Designing a minibinder against a YwpF-like protein

An exposed β-strand poses a double chemical problem. Its backbone needs hydrogen-bond partners in the right register, while the neighboring sheet mixes hydrophobic side chains, which favor burial, with charged ones, which are costly to bury unpaired. The YwpF-like protein from Bacillales presented such a site to an 84-residue minibinder. Nothing here was measured experimentally: all structures and binding effects are computational predictions.

Target sequence: MSLLKTFKMLSMTLVQGDQTIAIPLVDGIIINQENSHRSWILEMYVDKKDSTIFEQYNGSGELVEVKVVISYPENEPASFEVAVYAVKEIGDYVSVLLKGMLIRTRRKYALQLLTELVQDGLTGEKLITRFENDMRQRPHLKKDSAEI

Starting binder sequence: EFFFYFSFSEEDLDNPEYLFVRLRLYRIILSAESGEGISFKEAFKELKKAYKEAMKNAKTERAKKYIKKLYEQAQKKIEERAKR

Backbone model:
């Protein structure tokens, strides 16, 4: 058993290109797993009519961007890149589990990784191939200036 | 920034059905604690309803034992808070 930091998710907005879709939440809970991959679990609890847009993503592995307000309504939205992990009907409501990463953390990791690969002398096709692999494998970086 | 510490096993995090149970339990507990939430009487009613549904859906004796344990812990937690 692990004690994990858990937060109220007050609002969620789905980002689709230049458009945004506000999802009316009955409730929401966010779990920081604090694992080596820095992944989070977001649970949205919605009326059935508001769950329909997420059915297309269930089981697909497709990543979507969401913006969420955490803990206090005055907090700036946090951006996550997540996949639908599971969906369950609970009475008249639906619980949607999303799993993924904070975009800022992903972006900071990517910038530091690219910097280190360039500093190691990689260029061209070797740089691209190595970067793609390391973004999937998420090795520890030499410099820890990236924020969690 | 405001947060809670809640307990999760690796099995909870790797098994969506247990994760759904855990989150439903925590939602009931949190709702009972808030000034704008539900009463402790309503929380016990919701807990009993959630337990019956989870047991109905459990496929194995191992799952039923685990769910029973989770609900007993949630009931105790609400009882402790109701005494304050």
């Amino acid at each position: 058993m692990s004690l994990l930091k858990t937060f109220k998710m007050l609002s969620m907005t789905l980002v689709q290109g230049d458009q945004t879709i506000a999802i009316p939440l009955v409730d929401g809970i966010i779990i920081n797993q604090e694992n080596s991959h820095r992944s989070w679990i977001l649970e949205m609890y919605v009326d059935k009519k508001d769950s329909t847009i997420f059915e297309q993503y269930n089981g697909s592995g497709e990543l979507v961007e969401v913006k969420v307000v955490i803990s206090y309504p005055e907090n700036e939205p946090a951006s996550f890149e997540v996949a639908v992990y599971a969906v369950k009907e609970i009475g008249d409501y639906v619980s949607v589990l999303l799993k993924g990463m904070l975009i800022r953390t992903r972006r900071k990791y990517a910038l530091q990784l690219l910097t280190e690969l360039v500093q190691d002398g990689l260029t061209g096709e070797k740089l691209i191939t190595r970067f793609e692999n390391d973004m999937r494998q998420r090795p520890h970086l030499k410099k820890d200036s990236a924020e969690i | 920034e405001f947060f809670f510490y809640f307990s999760f096993s690796e099995e909870d995090l790797d098994n969506p059905e247990y994760l759904f149970v855990r989150l439903r339990l925590y939602r009931i507990i949190l709702s009972a604690e808030s000034g704008e939430g539900i009463s402790f009487k309503e929380a016990f009613k919701e807990l009993k309803k959630a337990y019956k549904e989870a047991m109905k859906n459990a496929k194995t004796e191992r799952a039923k034992k685990y769910i029973k344990k989770l609900y007993e812990q949630a009931q105790k937690k609400i009882e402790e808070r109701a005494k304050r």

In the starting model, the binder's first strand paired with the target's, with binder Phe4, Phe6 and Phe8 forming backbone hydrogen bonds to target Thr6, Leu4 and Ser2, respectively. The binder's second helix lay across the sheet, reaching from the target's Tyr85 to its Asp27. Each candidate was made from the working design, the best so far, and compared with it. All edits were to the binder.

The first candidate combined Tyr5 to Glu, in the strand, with Glu33 to Ala, in the second helix. Computed binding went down sharply. The tyrosine had covered target Leu3, Leu4 and Lys5, whereas glutamate reached only Leu3, and the binder's N-terminal loop lost its hold on target Ser71, Tyr72 and Phe7. Position 33 had no lasting target contact in either form, so the missing ring was the likelier cause, though it was not tested alone.

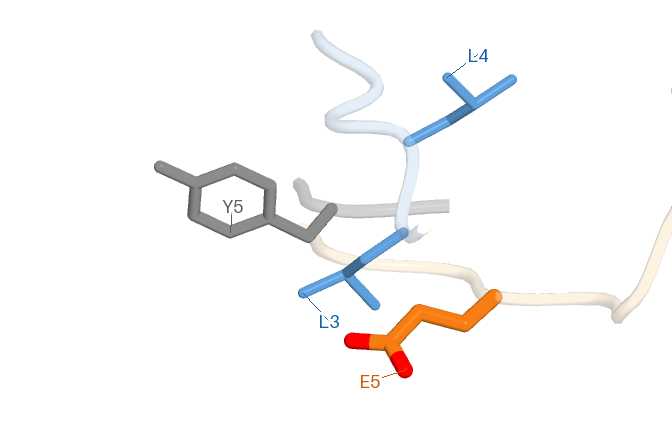
Tyr5 to Glu near target Leu3 and Leu4, with the old binder laid onto the new pose; old side chains are gray, new ones orange and target residues blue. In every panel, a dashed line is a polar contact in that particular model; the text goes by what most predictions agree on, which may be fewer bonds.

Phe4 to Trp in the strand, with Leu19 to Met in the second helix, gave a much poorer predicted binder. Methionine kept the leucine's contacts with target Ile41 and Leu97 and added Ile31. However, the backbone hydrogen bonds from binder positions 4 and 6 to target Thr6 and Leu4 disappeared. The bulky indole may have disturbed strand pairing, but the two edits could not be separated.

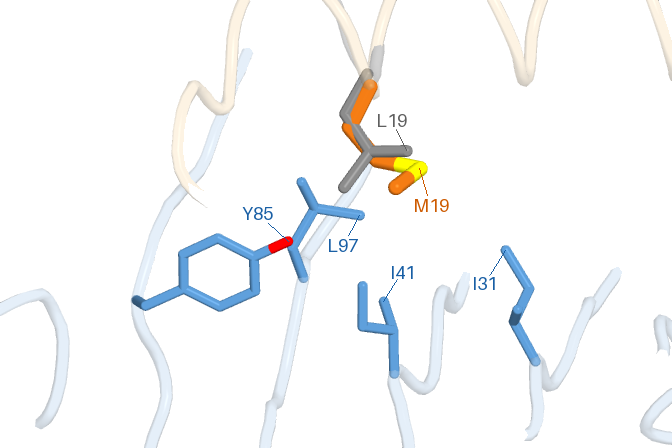
Leu19 to Met among target Ile31, Ile41, Tyr85 and Leu97.

With Phe20 to Val, in the second helix, computed binding went up. Valine gave up the ring's contacts with target Ala86 and Val87, kept Lys88, Ser95 and Leu97, and gained Ile90. Binder Tyr26 acquired a hydrogen bond to target Thr6, although the salt bridge between binder Glu17 and target Lys88 was lost. A compact hydrophobic side chain probably let the helix sit more comfortably on the sheet. This candidate became the working design.

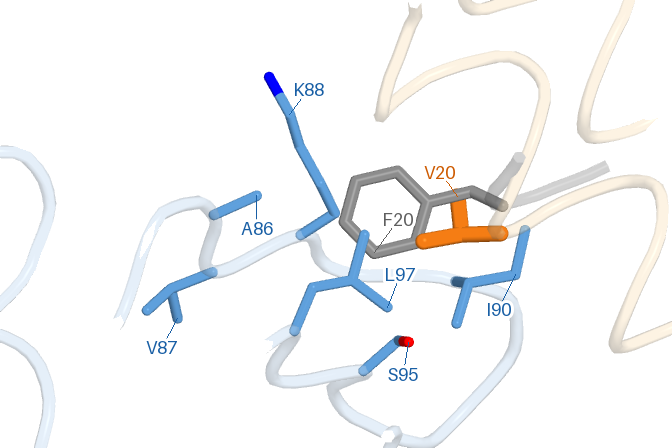
Phe20 to Val beside target Ala86, Val87, Lys88, Ile90, Ser95 and Leu97.

Pairing Phe6 to Val in the strand with Tyr26 to Val in the second helix left computed binding about level. Val6 retained the backbone bond to target Leu4 and touched Thr6, consistent with valine's preference for strands. Val26 lost the tyrosine's hydrogen bond to target Thr6 and only grazed Ile29. Neither ring appeared essential, and the working design stood.

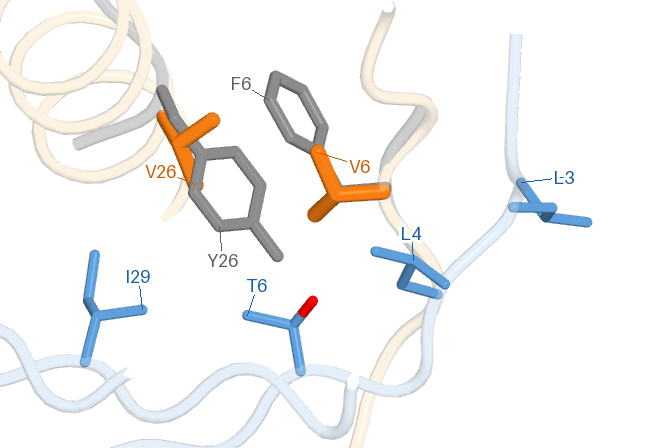
Phe6 to Val and Tyr26 to Val near target Leu3, Leu4, Thr6 and Ile29.

Phe6 to Met alone made a comparable predicted binder and was not retained. Methionine also preserved pairing with target Leu4 and met Thr6, while binder Tyr26 lost its contacts with target Thr6 and Ile29. Position 6 seemed to contribute chiefly through its backbone.

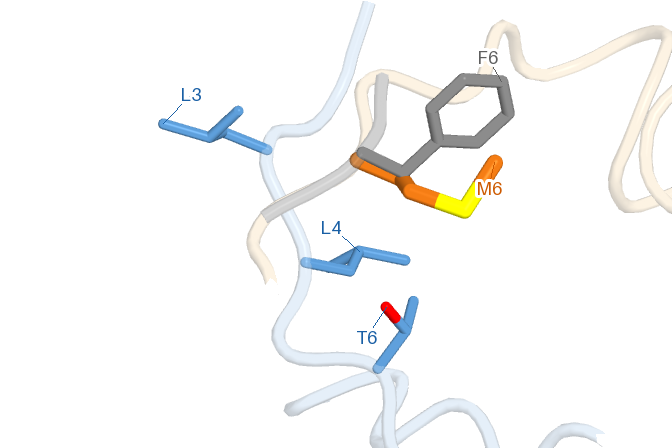
Phe6 to Met beside target Leu3, Leu4 and Thr6.

A candidate carrying Val20 to Trp and Arg24 to Val, both in the second helix, was far less likely to bind, by the model. No reliable arrangement of the complex emerged. Previously, Val20 had sat among target Lys88, Ile90, Ser95 and Leu97, with Arg24 against Ile90. Tryptophan could have crowded a place suited to valine, but losing the arginine might have been enough.

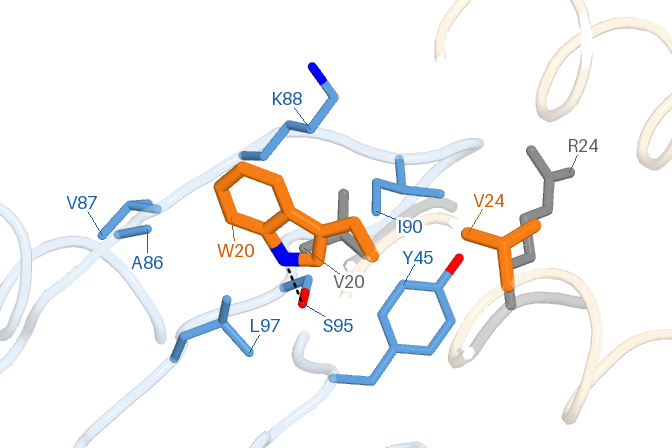
Val20 to Trp and Arg24 to Val, with target Tyr45, Lys88, Ile90, Ser95 and Leu97.

Phe2 to His, in the N-terminal loop, scarcely moved computed binding. Like phenylalanine, histidine lay against target Tyr72 while its backbone bonded to Ser71. A more polar ring was thus tolerated, though it brought no advantage and was not kept.

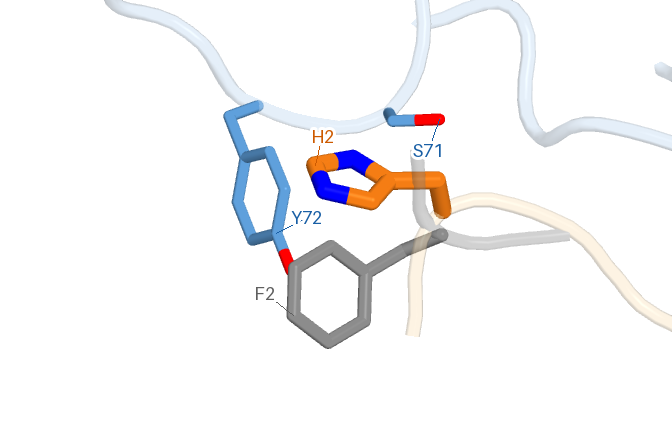
Phe2 to His beside target Ser71 and Tyr72.

Computed binding fell with Phe8 to Met, in the strand. Phenylalanine had paired with the backbone of target Ser2 and rested against Leu4, Thr6 and Ile31; methionine merely brushed Met1 and Ser2. Binder Phe6 picked up target Thr6 and Ile31, without making good the loss. The rigid ring probably anchored this end of the strand better than a flexible chain could.

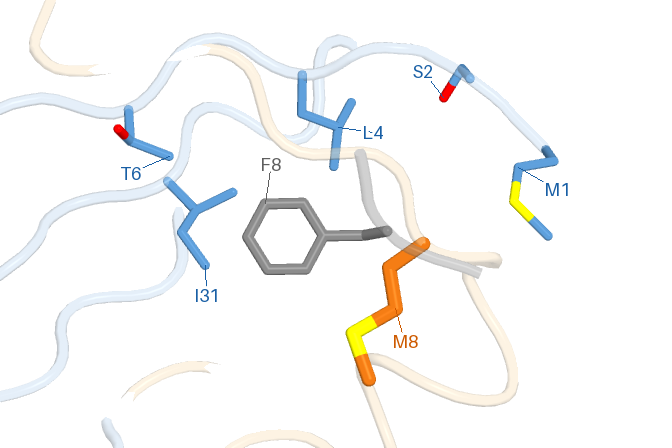
Phe8 to Met near target Met1, Ser2, Leu4, Thr6 and Ile31.

The single edit Arg24 to Leu produced a much poorer predicted binder, which the model could not place with any certainty. Arginine's only steady contact had been target Ile90, which leucine might have been expected to suit, so the contacts did not explain the loss. Arginine's reach or charge may have mattered, a reading that also fitted the earlier candidate with valine here.

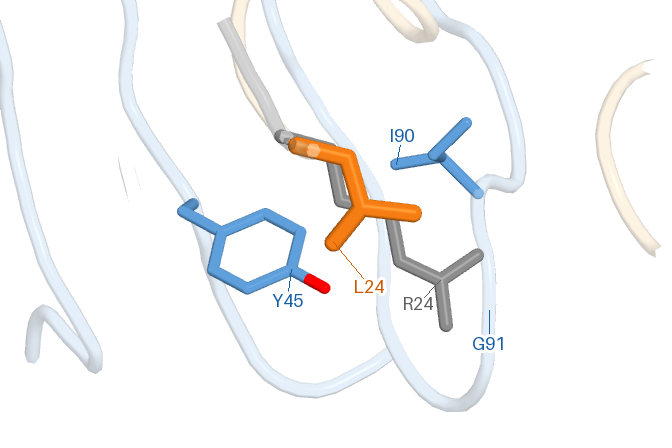
Arg24 to Leu near target Tyr45, Ile90 and Gly91, with the variant laid onto the earlier design's pose.

Ser7 to Asn in the strand, together with Tyr26 to Ser, made the design less likely to bind, by the model. Asparagine settled against target Met1, which serine had only skimmed. Ser26 lost the tyrosine's contacts with target Thr6 and Ile29, and a new salt bridge from binder Lys49 to target Asp92 did not compensate. Since valine had been tolerated at position 26, lost hydrophobic surface was a plausible cause, though Asn7 could have contributed.

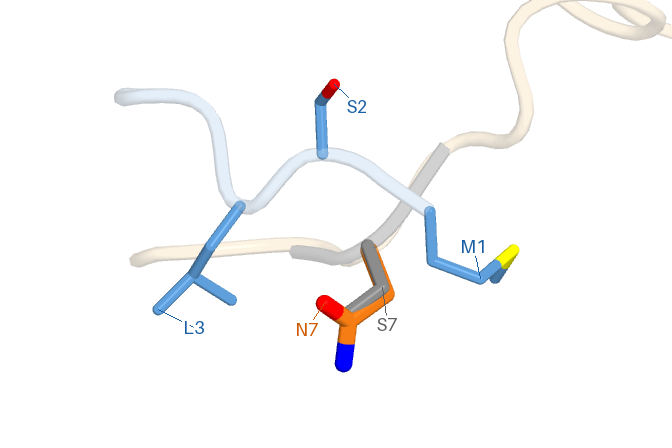
Ser7 to Asn beside target Met1, Ser2 and Leu3.

Phe2 to Leu was about as likely to bind as the working design, by the model, and was set aside. The backbone bond to target Ser71 and the contact with Tyr72 both survived, suggesting that this position did not need an aromatic ring.

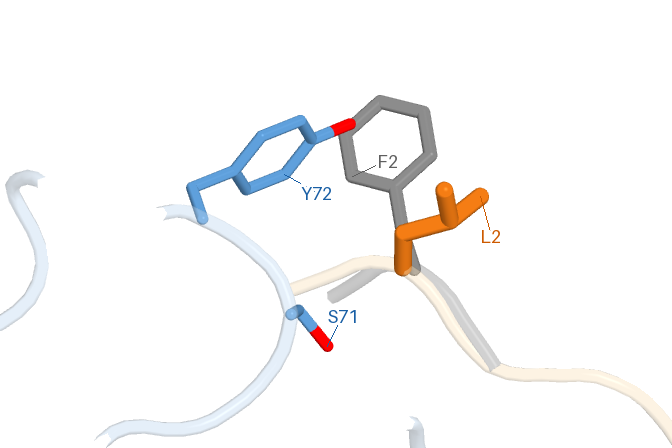
Phe2 to Leu beside target Ser71 and Tyr72.

When Leu19 to Gly was combined with Glu53 to Leu, in the third helix, computed binding dropped steeply. The complex had no dependable pose. Leu19 had covered target Ile41 and Leu97, whereas Glu53 had lain at the fringe, near target Gly91. Glycine both removes hydrophobic surface and tends to destabilize helices, making it the stronger suspect in this pair.

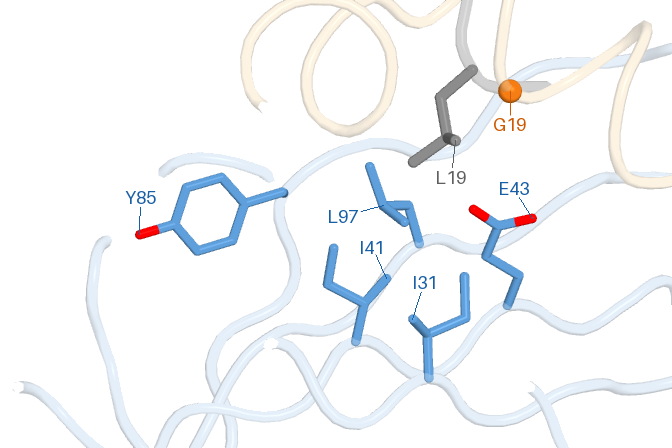
Leu19 to Gly, with target Ile31, Ile41, Glu43, Tyr85 and Leu97.

Phe3 to Leu, in the N-terminal loop, yielded an equivalent predicted binder and was not adopted. Leucine took over the ring's contacts with target Lys5 and Phe7, so an aliphatic side chain apparently sufficed. Binder Phe4 and Tyr26 lost hydrogen bonds to target Thr6 at no evident cost.

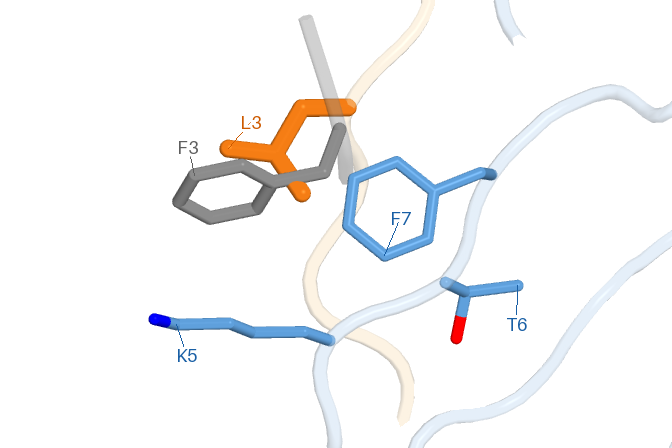
Phe3 to Leu near target Lys5, Thr6 and Phe7.

Leu13 to Met, in the first helix, lowered computed binding greatly. Leucine had rested on target Leu4, but methionine turned to Ile31, Gln33 and Ile41. At the strand's other end, binder Phe2 lost target Ser71 and Tyr72, and Phe3 lost target Lys5. The branched leucine may have helped hold the paired strands in position, a role the new contacts did not replace.

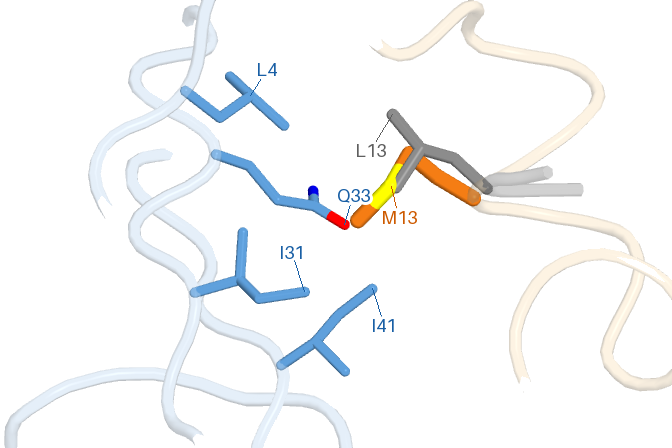
Leu13 to Met among target Leu4, Ile31, Gln33 and Ile41.

The candidate with Phe2 to Met and Arg27 to Glu was a far poorer predicted binder. Its placement on the target was unresolved. Arg27, in the second helix, had formed salt bridges with target Asp27 and Glu43 and lain against Tyr45. Glutamate would bring negative charge to that acidic patch. Because position 2 had accepted histidine and leucine, charge reversal was the more probable explanation.

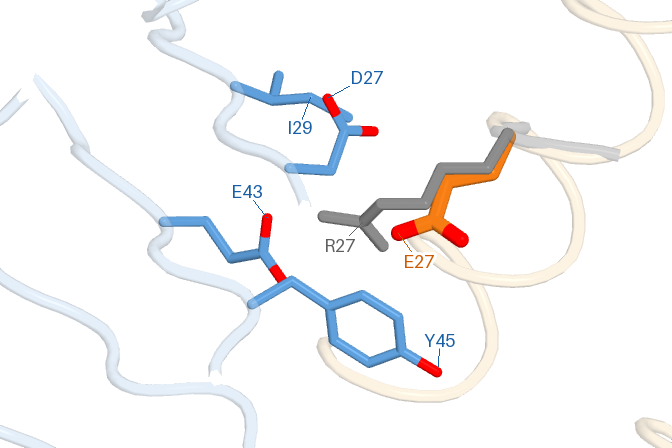
Arg27 to Glu near target Asp27, Ile29, Glu43 and Tyr45, with the variant laid onto the earlier design's pose.

Computed binding held steady with Tyr26 to Met and Lys49 to Ala, and neither was carried forward. Methionine maintained contact with target Thr6 and Ile29 without the tyrosine's hydrogen bond, again suggesting that nonpolar surface was enough. Lys49, in the third helix, had only just reached target Asp92, so alanine had little to lose.

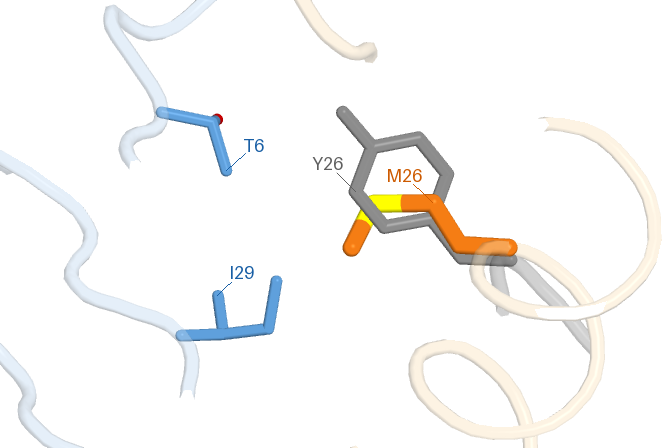
Tyr26 to Met beside target Thr6 and Ile29.

Phe4 to Ser with Leu23 to Tyr left the design much less likely to bind, by the model. No trustworthy complex was obtained. Phe4 had paired with target Thr6, and Leu23, in the second helix, had fitted against target Ile29 and Glu43. Serine might have weakened the strand, or tyrosine might have wedged the helix away from the sheet; this candidate could not distinguish them.

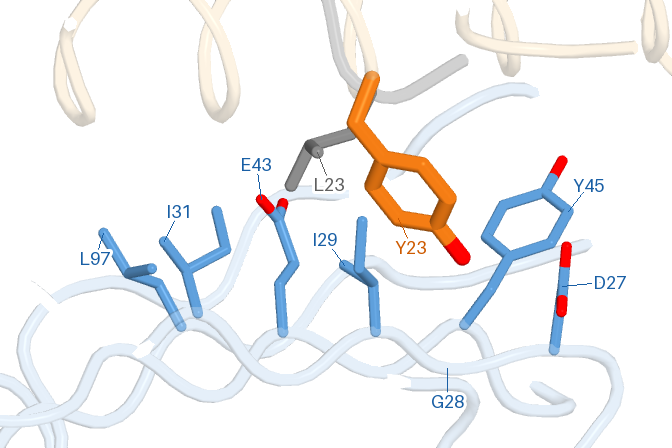
Leu23 to Tyr, with target Asp27, Ile29, Ile31, Glu43, Tyr45 and Leu97.

Phe2 to Gly and Phe3 to Tyr together gave a better predicted binder. Glycine surrendered the contact with target Tyr72 but kept the backbone bond to Ser71, and tyrosine remained against target Lys5 and Phe7. Binder Phe4 gained side-chain contact with target Thr6 and Phe7, while binder Tyr26 lost its hydrogen bond to target Thr6. A more flexible loop may have helped the strand settle, but neither edit could be credited alone. Both entered the working design.

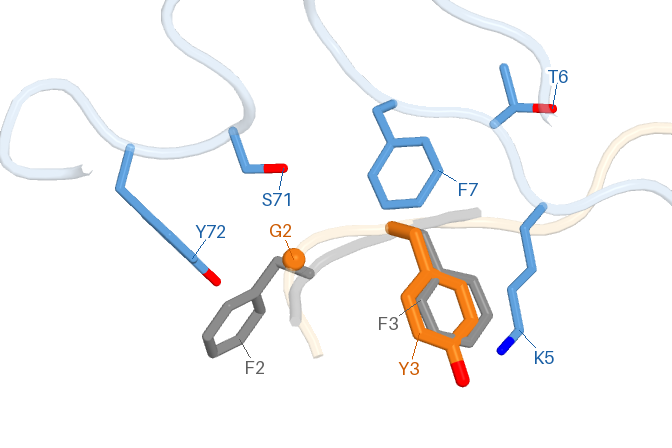
Phe2 to Gly and Phe3 to Tyr near target Lys5, Thr6, Phe7, Ser71 and Tyr72.

This design, carrying Phe2 to Gly, Phe3 to Tyr and Phe20 to Val, was the best overall. It was a better predicted binder than the start, with a confidently modelled interface.

Final binder sequence: EGYFYFSFSEEDLDNPEYLVVRLRLYRIILSAESGEGISFKEAFKELKKAYKEAMKNAKTERAKKYIKKLYEQAQKKIEERAKR

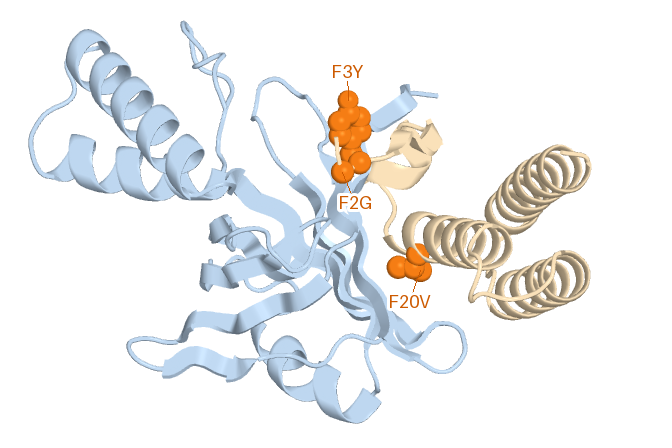
The final complex, with the target pale blue, the binder pale orange and side chains that differ from the start as orange spheres.

Against this target, the predictions favored a strand paired through binder positions 4, 6 and 8, supported by phenylalanine at 8 and leucine at 13 near target Leu4, and probably by Phe4 and Tyr5. Along the second helix they favored compact valine at 20, arginine at 24 and, on evidence from paired edits, leucines at 19 and 23 over the hydrophobic sheet and a positive side chain at 27 facing target Asp27 and Glu43. Positions 2, 3, 6 and 26 were more permissive, with glycine and tyrosine the preferred pair at 2 and 3. The changes to avoid were methionine at 8 or 13 and leucine at 24, and more tentatively tryptophan or serine at 4, glycine at 19, bulkier rings at 20 or 23, serine at 26, and negative charge at 5 or 27.